Engineer: The target is a heavy metal-associated domain protein from Capnocytophaga.

Target sequence: MNINNNLMKTYTIKGMGCTGCAVTVEEKLSKVAGVTAVKVDFDQQKATIEAPKEVPLEVLQKALEGTDYTIKKD

Starting nanobody, numbered sequentially along the chain: QVQLQESGGGLVQAGGSLRLSCTVSGRSFSTGLIGWFRQAAGKGREFVAAMYWRGGSTYHTDSVKGRFTISKDSAKNTMYLQMNSLKPEDTAVYYCAHSPFYSLYSGEERYDNWGQGTQVTVSS

Analyst: All structures and changes in binding here are computational predictions, and none is confirmed by measurement.

Engineer: The first variant is Thr31→Leu, in the binder's CDR1 loop, where threonine rests against the target's Ala22, Val23 and Glu26. True or false: this changes predicted binding very little.

Analyst: False; predicted binding improves, and this variant becomes the parent sequence, the one that further substitutions are made in and compared with. Leucine touches the same helix residues. Its larger, nonpolar side chain probably suits the hydrophobic surface of Ala22 and Val23 better than threonine does.

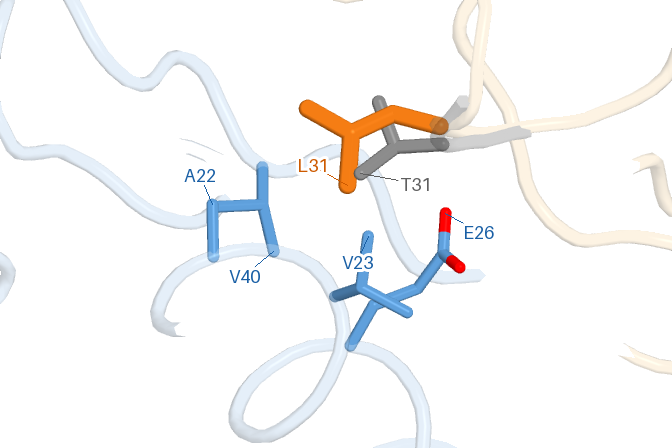
Thr31→Leu, with the old side chain in gray, the new one in orange, and target Ala22, Val23, Glu26 and Val40 in blue. Only one of the repeated predictions is pictured each time, with dashes for its possible hydrogen bonds; the discussion ignores those that don't recur across predictions.

Engineer: Arg27, also in CDR1, lies against the target's Asp43 and forms a salt bridge with it. What does Arg27→Asn do to affinity?

Analyst: Nothing meaningful; predicted affinity holds steady, and the parent sequence keeps arginine. Asparagine loses the salt bridge and only grazes Asp43. That charge pair seems to contribute little, as often happens when water competes for the charged groups.

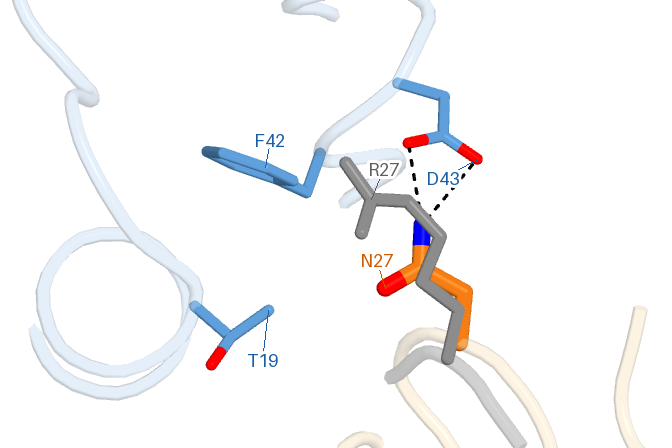
Arg27→Asn, shown with target Thr19, Phe42 and Asp43.

Engineer: In CDR3, Tyr102 contacts the target's Glu26 and Ser30, and its backbone hydrogen-bonds to that of target Val38. True or false: Tyr102→Thr would cost some binding.

Analyst: True, the model predicts a loss, so threonine is not kept. It retains the backbone bond and the Glu26 contact, settles against Val38 and adds a hydrogen bond to that residue's backbone. Binder Arg27 also gains contact with target Phe42. But the contact with target Ser30 disappears, which suggests that reaching along the helix matters more than these gains.

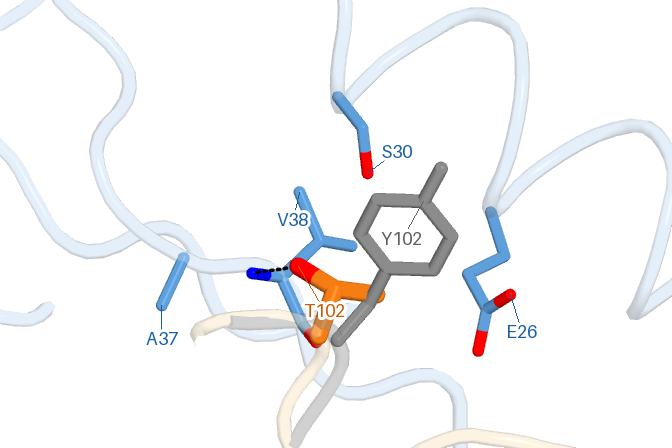
Tyr102→Thr, shown with target Glu26, Ser30, Ala37 and Val38.

Engineer: Take the same tyrosine, beside target Glu26 and Ser30. How would you classify Tyr102→Arg: enhancing, neutral or detrimental?

Analyst: Enhancing, by prediction, and Arg102 enters the parent sequence. It preserves tyrosine's contacts, including the backbone bond to target Val38, while adding a salt bridge to Glu26, a hydrogen bond to Ser30 and contact with Glu27. Binder Leu31 now reaches target Val40 too. A long, positively charged side chain plausibly complements this acidic face of the helix.

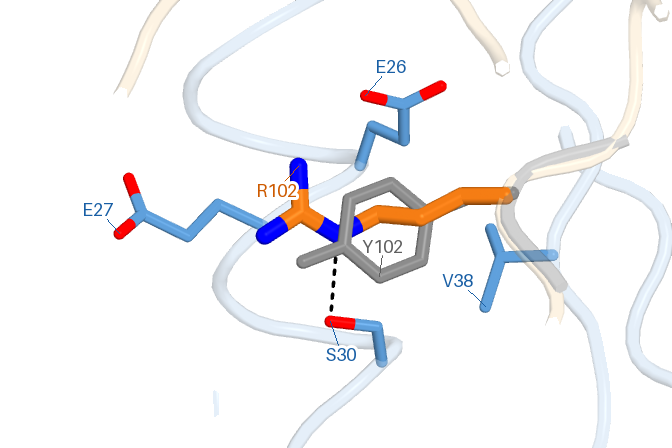
Tyr102→Arg, shown with target Glu26, Glu27, Ser30 and Val38.

Engineer: Next door in CDR3, Ser103 sits against Ala37 on a target strand. Does the Ser103→Lys variant still hold onto the target as well as before?

Analyst: No, it is predicted to hold on far less well, and serine stays. The model cannot place this variant with confidence, so its contacts offer no explanation. One possibility is that a long side chain lacks room beside the strand.

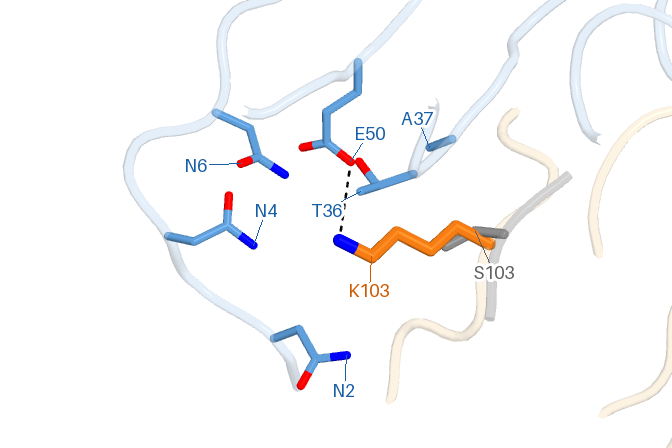
Ser103→Lys, shown with target residues including Thr36, Ala37 and Glu50.

Engineer: Ser103→Phe replaces that same serine beside target Ala37 with an uncharged ring. True or false: compared with the parent sequence, binding changes very little.

Analyst: False; computed binding deteriorates sharply, and the variant is dropped. Again there is no reliable pose. Lysine and phenylalanine differ in chemistry but are both much larger than serine, so size is a reasonable suspect.

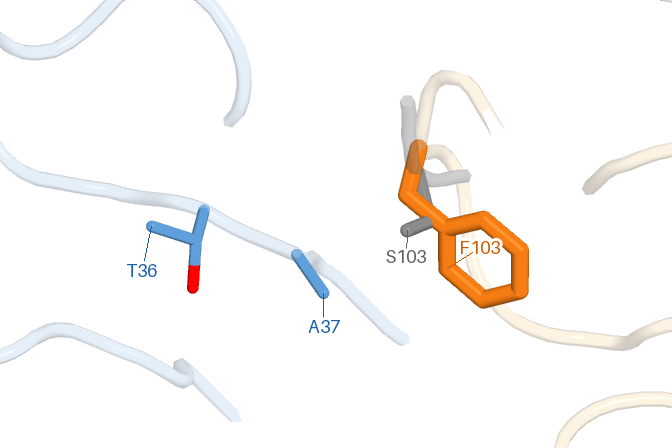
Ser103→Phe, shown with target Thr36 and Ala37.

Engineer: Binder Arg102 has its salt bridge to target Glu26, its hydrogen bond to Ser30 and its contact with Glu27. What does Arg102→Phe do to affinity?

Analyst: It lowers predicted affinity, so arginine remains. The ring still lies against target Glu26 and Ser30, and the backbone bond to Val38 survives. The side chain's polar bonds and the Glu27 contact vanish, however, and binder Leu31 loses touch with target Val40. Covering this surface apparently counts for less than bonding to it as well.

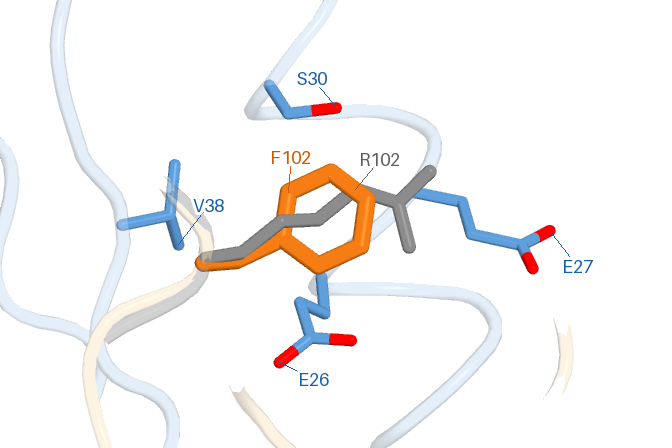
Arg102→Phe, shown with target Glu26, Glu27, Ser30 and Val38.

Engineer: The binder has its own Ser30, in CDR1, which just brushes the target's Val23. True or false: Ser30→Met would cost the binder some of its binding.

Analyst: False; it is predicted to gain binding, and Met30 joins the parent sequence. The contacts do not explain why. Methionine also only brushes Val23, and binder Arg102 gives up its contact with target Glu27.

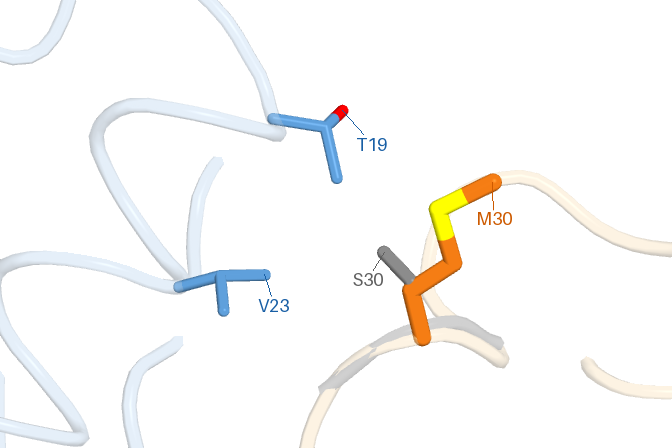
Binder Ser30→Met, shown with target Thr19 and Val23.

Engineer: In CDR2, Gly55 makes glancing contact with the target's Glu27. Is Gly55→Tyr enhancing, neutral or detrimental for affinity?

Analyst: Detrimental in the model, so glycine is retained. Tyrosine makes fuller contact with Glu27, but that brings no net benefit. Glycine can adopt backbone angles that are strained for other residues, and the loop may depend on that freedom.

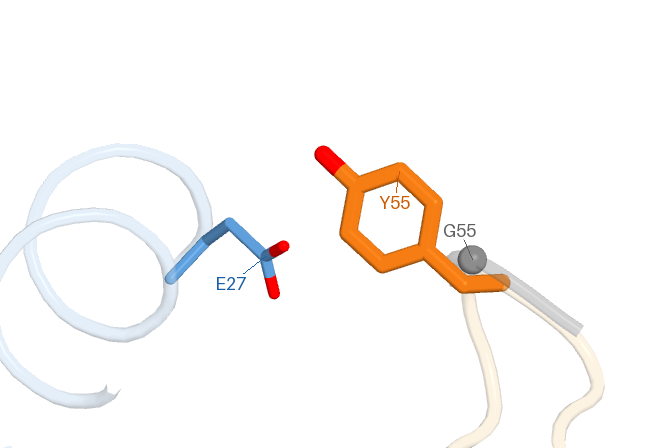
Gly55→Tyr, shown with target Glu27.

Engineer: Back to binder Ser103, resting on target Ala37. Does the Ser103→Asp variant hold on as well as the parent sequence?

Analyst: No, it is expected to hold on less well, and it is set aside. Aspartate keeps the Ala37 contact but puts a negative charge near the target's Glu50. Repulsion probably contributes here, although it cannot account for lysine or phenylalanine. Together, these variants suggest a preference for a side chain that is both small and neutral.

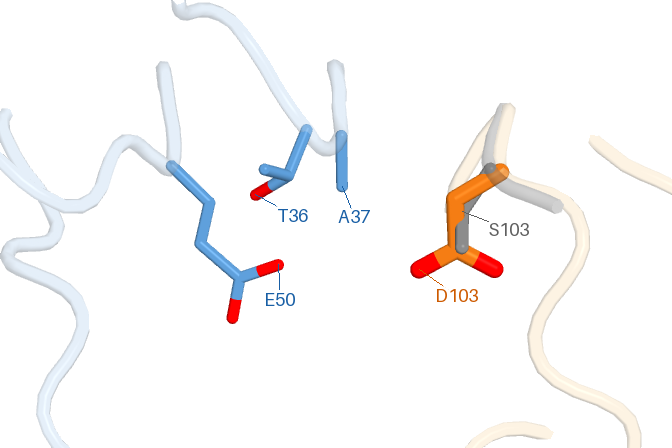
Ser103→Asp, shown with target Thr36, Ala37 and Glu50.

Engineer: Binder Leu31 now nestles among the target's Ala22, Val23, Glu26 and Val40. True or false: Leu31→Phe makes very little difference to binding.

Analyst: False; predicted binding falls steeply, and leucine stays. Phenylalanine keeps the helix contacts but loses Val40 on the strand. Being hydrophobic is evidently not enough, and the flat, rigid ring may fit between helix and strand less well than leucine's branched tip.

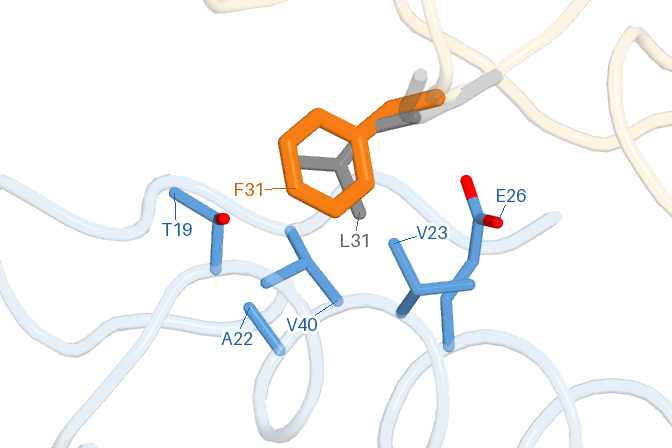
Leu31→Phe, shown with target Thr19, Ala22, Val23, Glu26 and Val40.

Engineer: What does Leu31→Trp do to affinity, at that same spot between the target's helix and Val40?

Analyst: It greatly lowers computed affinity, and the parent sequence is unchanged. The pose is too uncertain for its contacts to be trusted. Taken with phenylalanine, though, the result is consistent with a site too tight for aromatic rings.

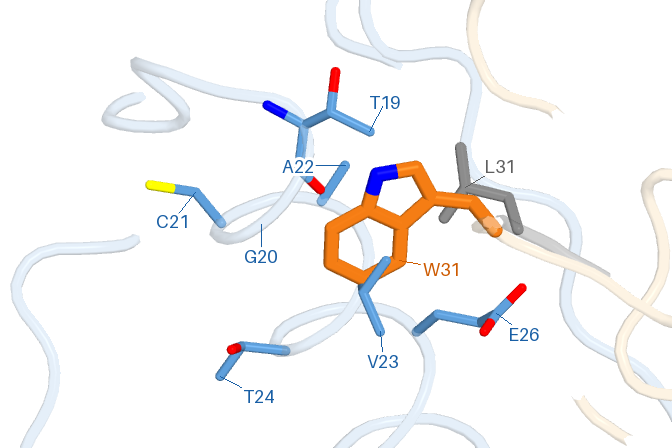
Leu31→Trp, overlaid on the parent's pose, with target residues including Ala22, Val23 and Glu26.

Engineer: Glutamine is closer in size to that leucine, which touches target Ala22, Val23, Glu26 and Val40. True or false: Leu31→Gln would cost some binding.

Analyst: True, and the predicted loss is large, so Leu31 remains. Glutamine hydrogen-bonds to the backbone of target Val40 but gives up leucine's close packing. Binder Arg102 also loses its salt bridge to target Glu26, while regaining contact with Glu27. Position 31 seems to need nonpolar character as well as a suitable shape.

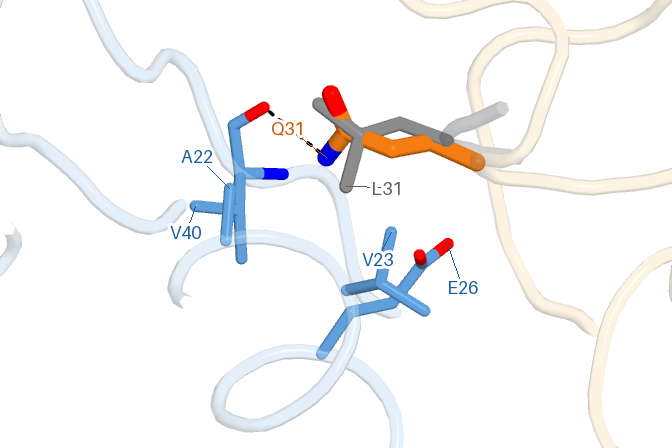
Leu31→Gln, shown with target Ala22, Val23, Glu26 and Val40.

Engineer: Arg102→Phe comes up again, now with Met30 in the binder. Here arginine bonds to target Glu26 and Ser30 without lying against Glu27. Do you class the effect as enhancing, neutral or detrimental?

Analyst: Detrimental to predicted affinity once more, so arginine is kept. Phenylalanine touches target Glu26 and Ser30 and preserves the backbone bond to Val38, but loses the salt bridge and the side-chain hydrogen bond. Those losses occur in both backgrounds, which makes them a likelier cause than anything involving Glu27.

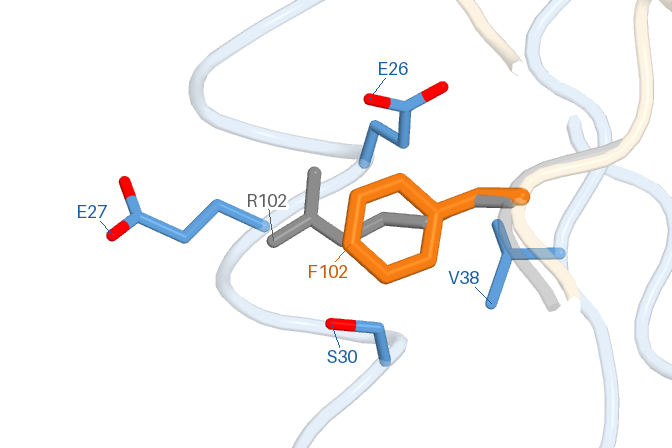
Arg102→Phe in the Met30 binder, shown with target Glu26, Glu27, Ser30 and Val38.

Engineer: Leu104, in CDR3, only skims the target's Thr36. Does the Leu104→Ile variant still hold on as well?

Analyst: Yes, about as well according to the prediction, and the parent sequence keeps leucine. Isoleucine makes no consistent contact with the target. There was probably little interaction to lose in this conservative swap.

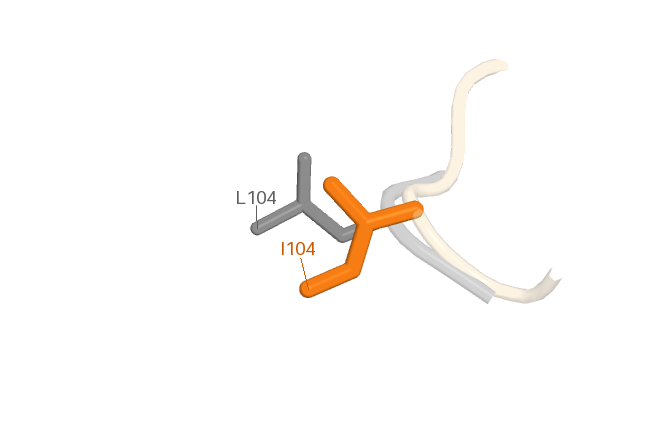
Leu104→Ile, with no target residue close enough to be drawn.

Engineer: Binder Arg27 still forms its salt bridge with target Asp43. True or false: Arg27→Lys changes binding very little.

Analyst: True; modelled binding is about the same, and arginine stays. Lysine forms the same salt bridge. Since asparagine does similarly well without one, the likeliest reading is that this position is tolerant.

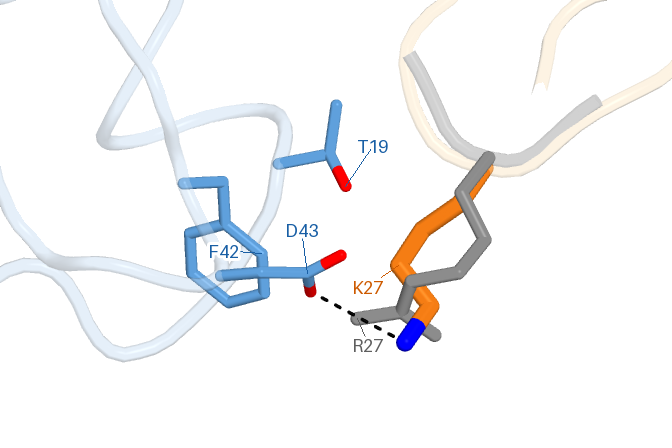
Arg27→Lys, shown with target Thr19, Phe42 and Asp43.

Engineer: Phe101, in CDR3, lies against Met8 and Lys39 on the target's strands. What does Phe101→Glu do to affinity?

Analyst: It lowers predicted affinity by a wide margin, so phenylalanine is retained. No dependable pose emerges to show what glutamate does. The ring presumably supplies nonpolar contact with Met8 and the hydrocarbon part of Lys39, which a negative charge fails to replace even with a lysine nearby.

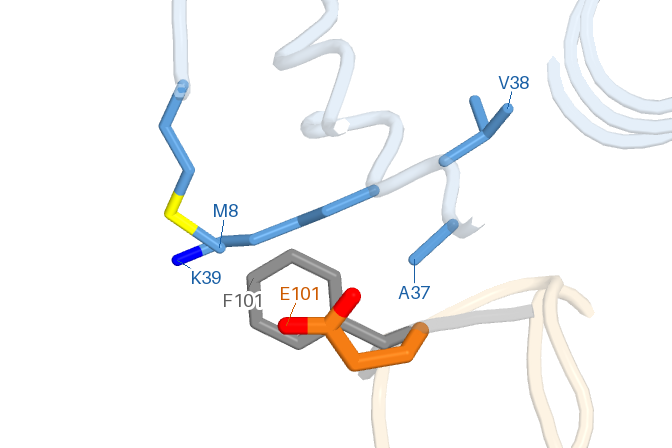
Phe101→Glu, overlaid on the parent's pose, with target Met8, Ala37, Val38 and Lys39.

Engineer: Return to binder Gly55, with its faint contact to target Glu27. True or false: Gly55→Leu would cost some binding.

Analyst: True, binding is predicted to weaken, and glycine stays. Leucine finds no stable contact with the target. Tyrosine touches Glu27 and leucine does not, yet both do worse, so the cost may lie in the shape of the CDR2 loop itself.

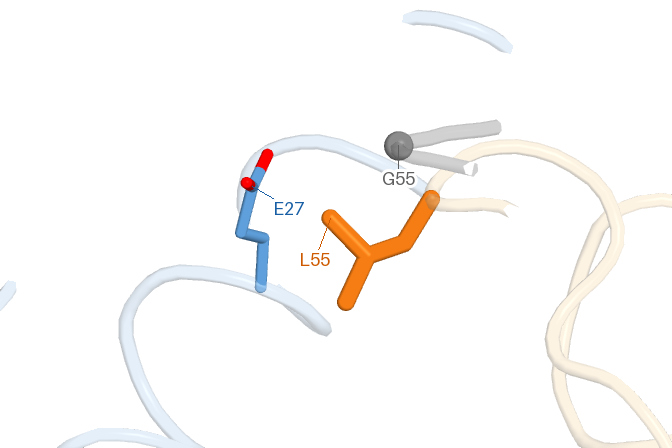
Gly55→Leu, shown with target Glu27.

Engineer: Which design comes out best overall?

Analyst: The one carrying Ser30→Met, Thr31→Leu and Tyr102→Arg. It is predicted to bind far better than the starting nanobody, and its interface is modelled with confidence.

Final sequence: QVQLQESGGGLVQAGGSLRLSCTVSGRSFMLGLIGWFRQAAGKGREFVAAMYWRGGSTYHTDSVKGRFTISKDSAKNTMYLQMNSLKPEDTAVYYCAHSPFRSLYSGEERYDNWGQGTQVTVSS

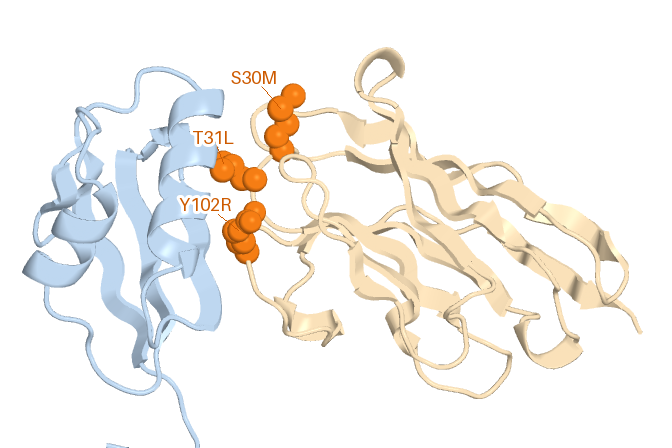
The whole final complex, with the target in pale blue, the binder in pale orange, and binder Met30, Leu31 and Arg102 as orange spheres.

Engineer: What does this target want from a binder, then?

Analyst: The predictions favor an interface built on binder positions 31, 101 and 102. At 31 they favor a medium-sized, branched, nonpolar side chain, with leucine spanning the target's Ala22, Val23 and Val40. At 101 they favor phenylalanine against target Met8 and Lys39, although glutamate is the only comparison. At 102 they favor a long, positive hydrogen-bond donor, with arginine engaging target Glu26 and Ser30 while its backbone pairs with Val38.

Around that core, they favor a small, neutral serine at binder position 103, glycine at 55 and, for unclear reasons, methionine at 30. Positions 27 and 104 tolerate the substitutions tried. The model also shows a salt bridge from binder Arg110 to target Glu50 and a hydrogen bond from the backbone of binder Gly32 to target Glu26, but no variant tests their importance.

The predictions argue most strongly against aromatic rings or glutamine at 31, glutamate at 101 and bulk at 103. They also disfavor a negative charge at 103, threonine or phenylalanine at 102, and large side chains at 55.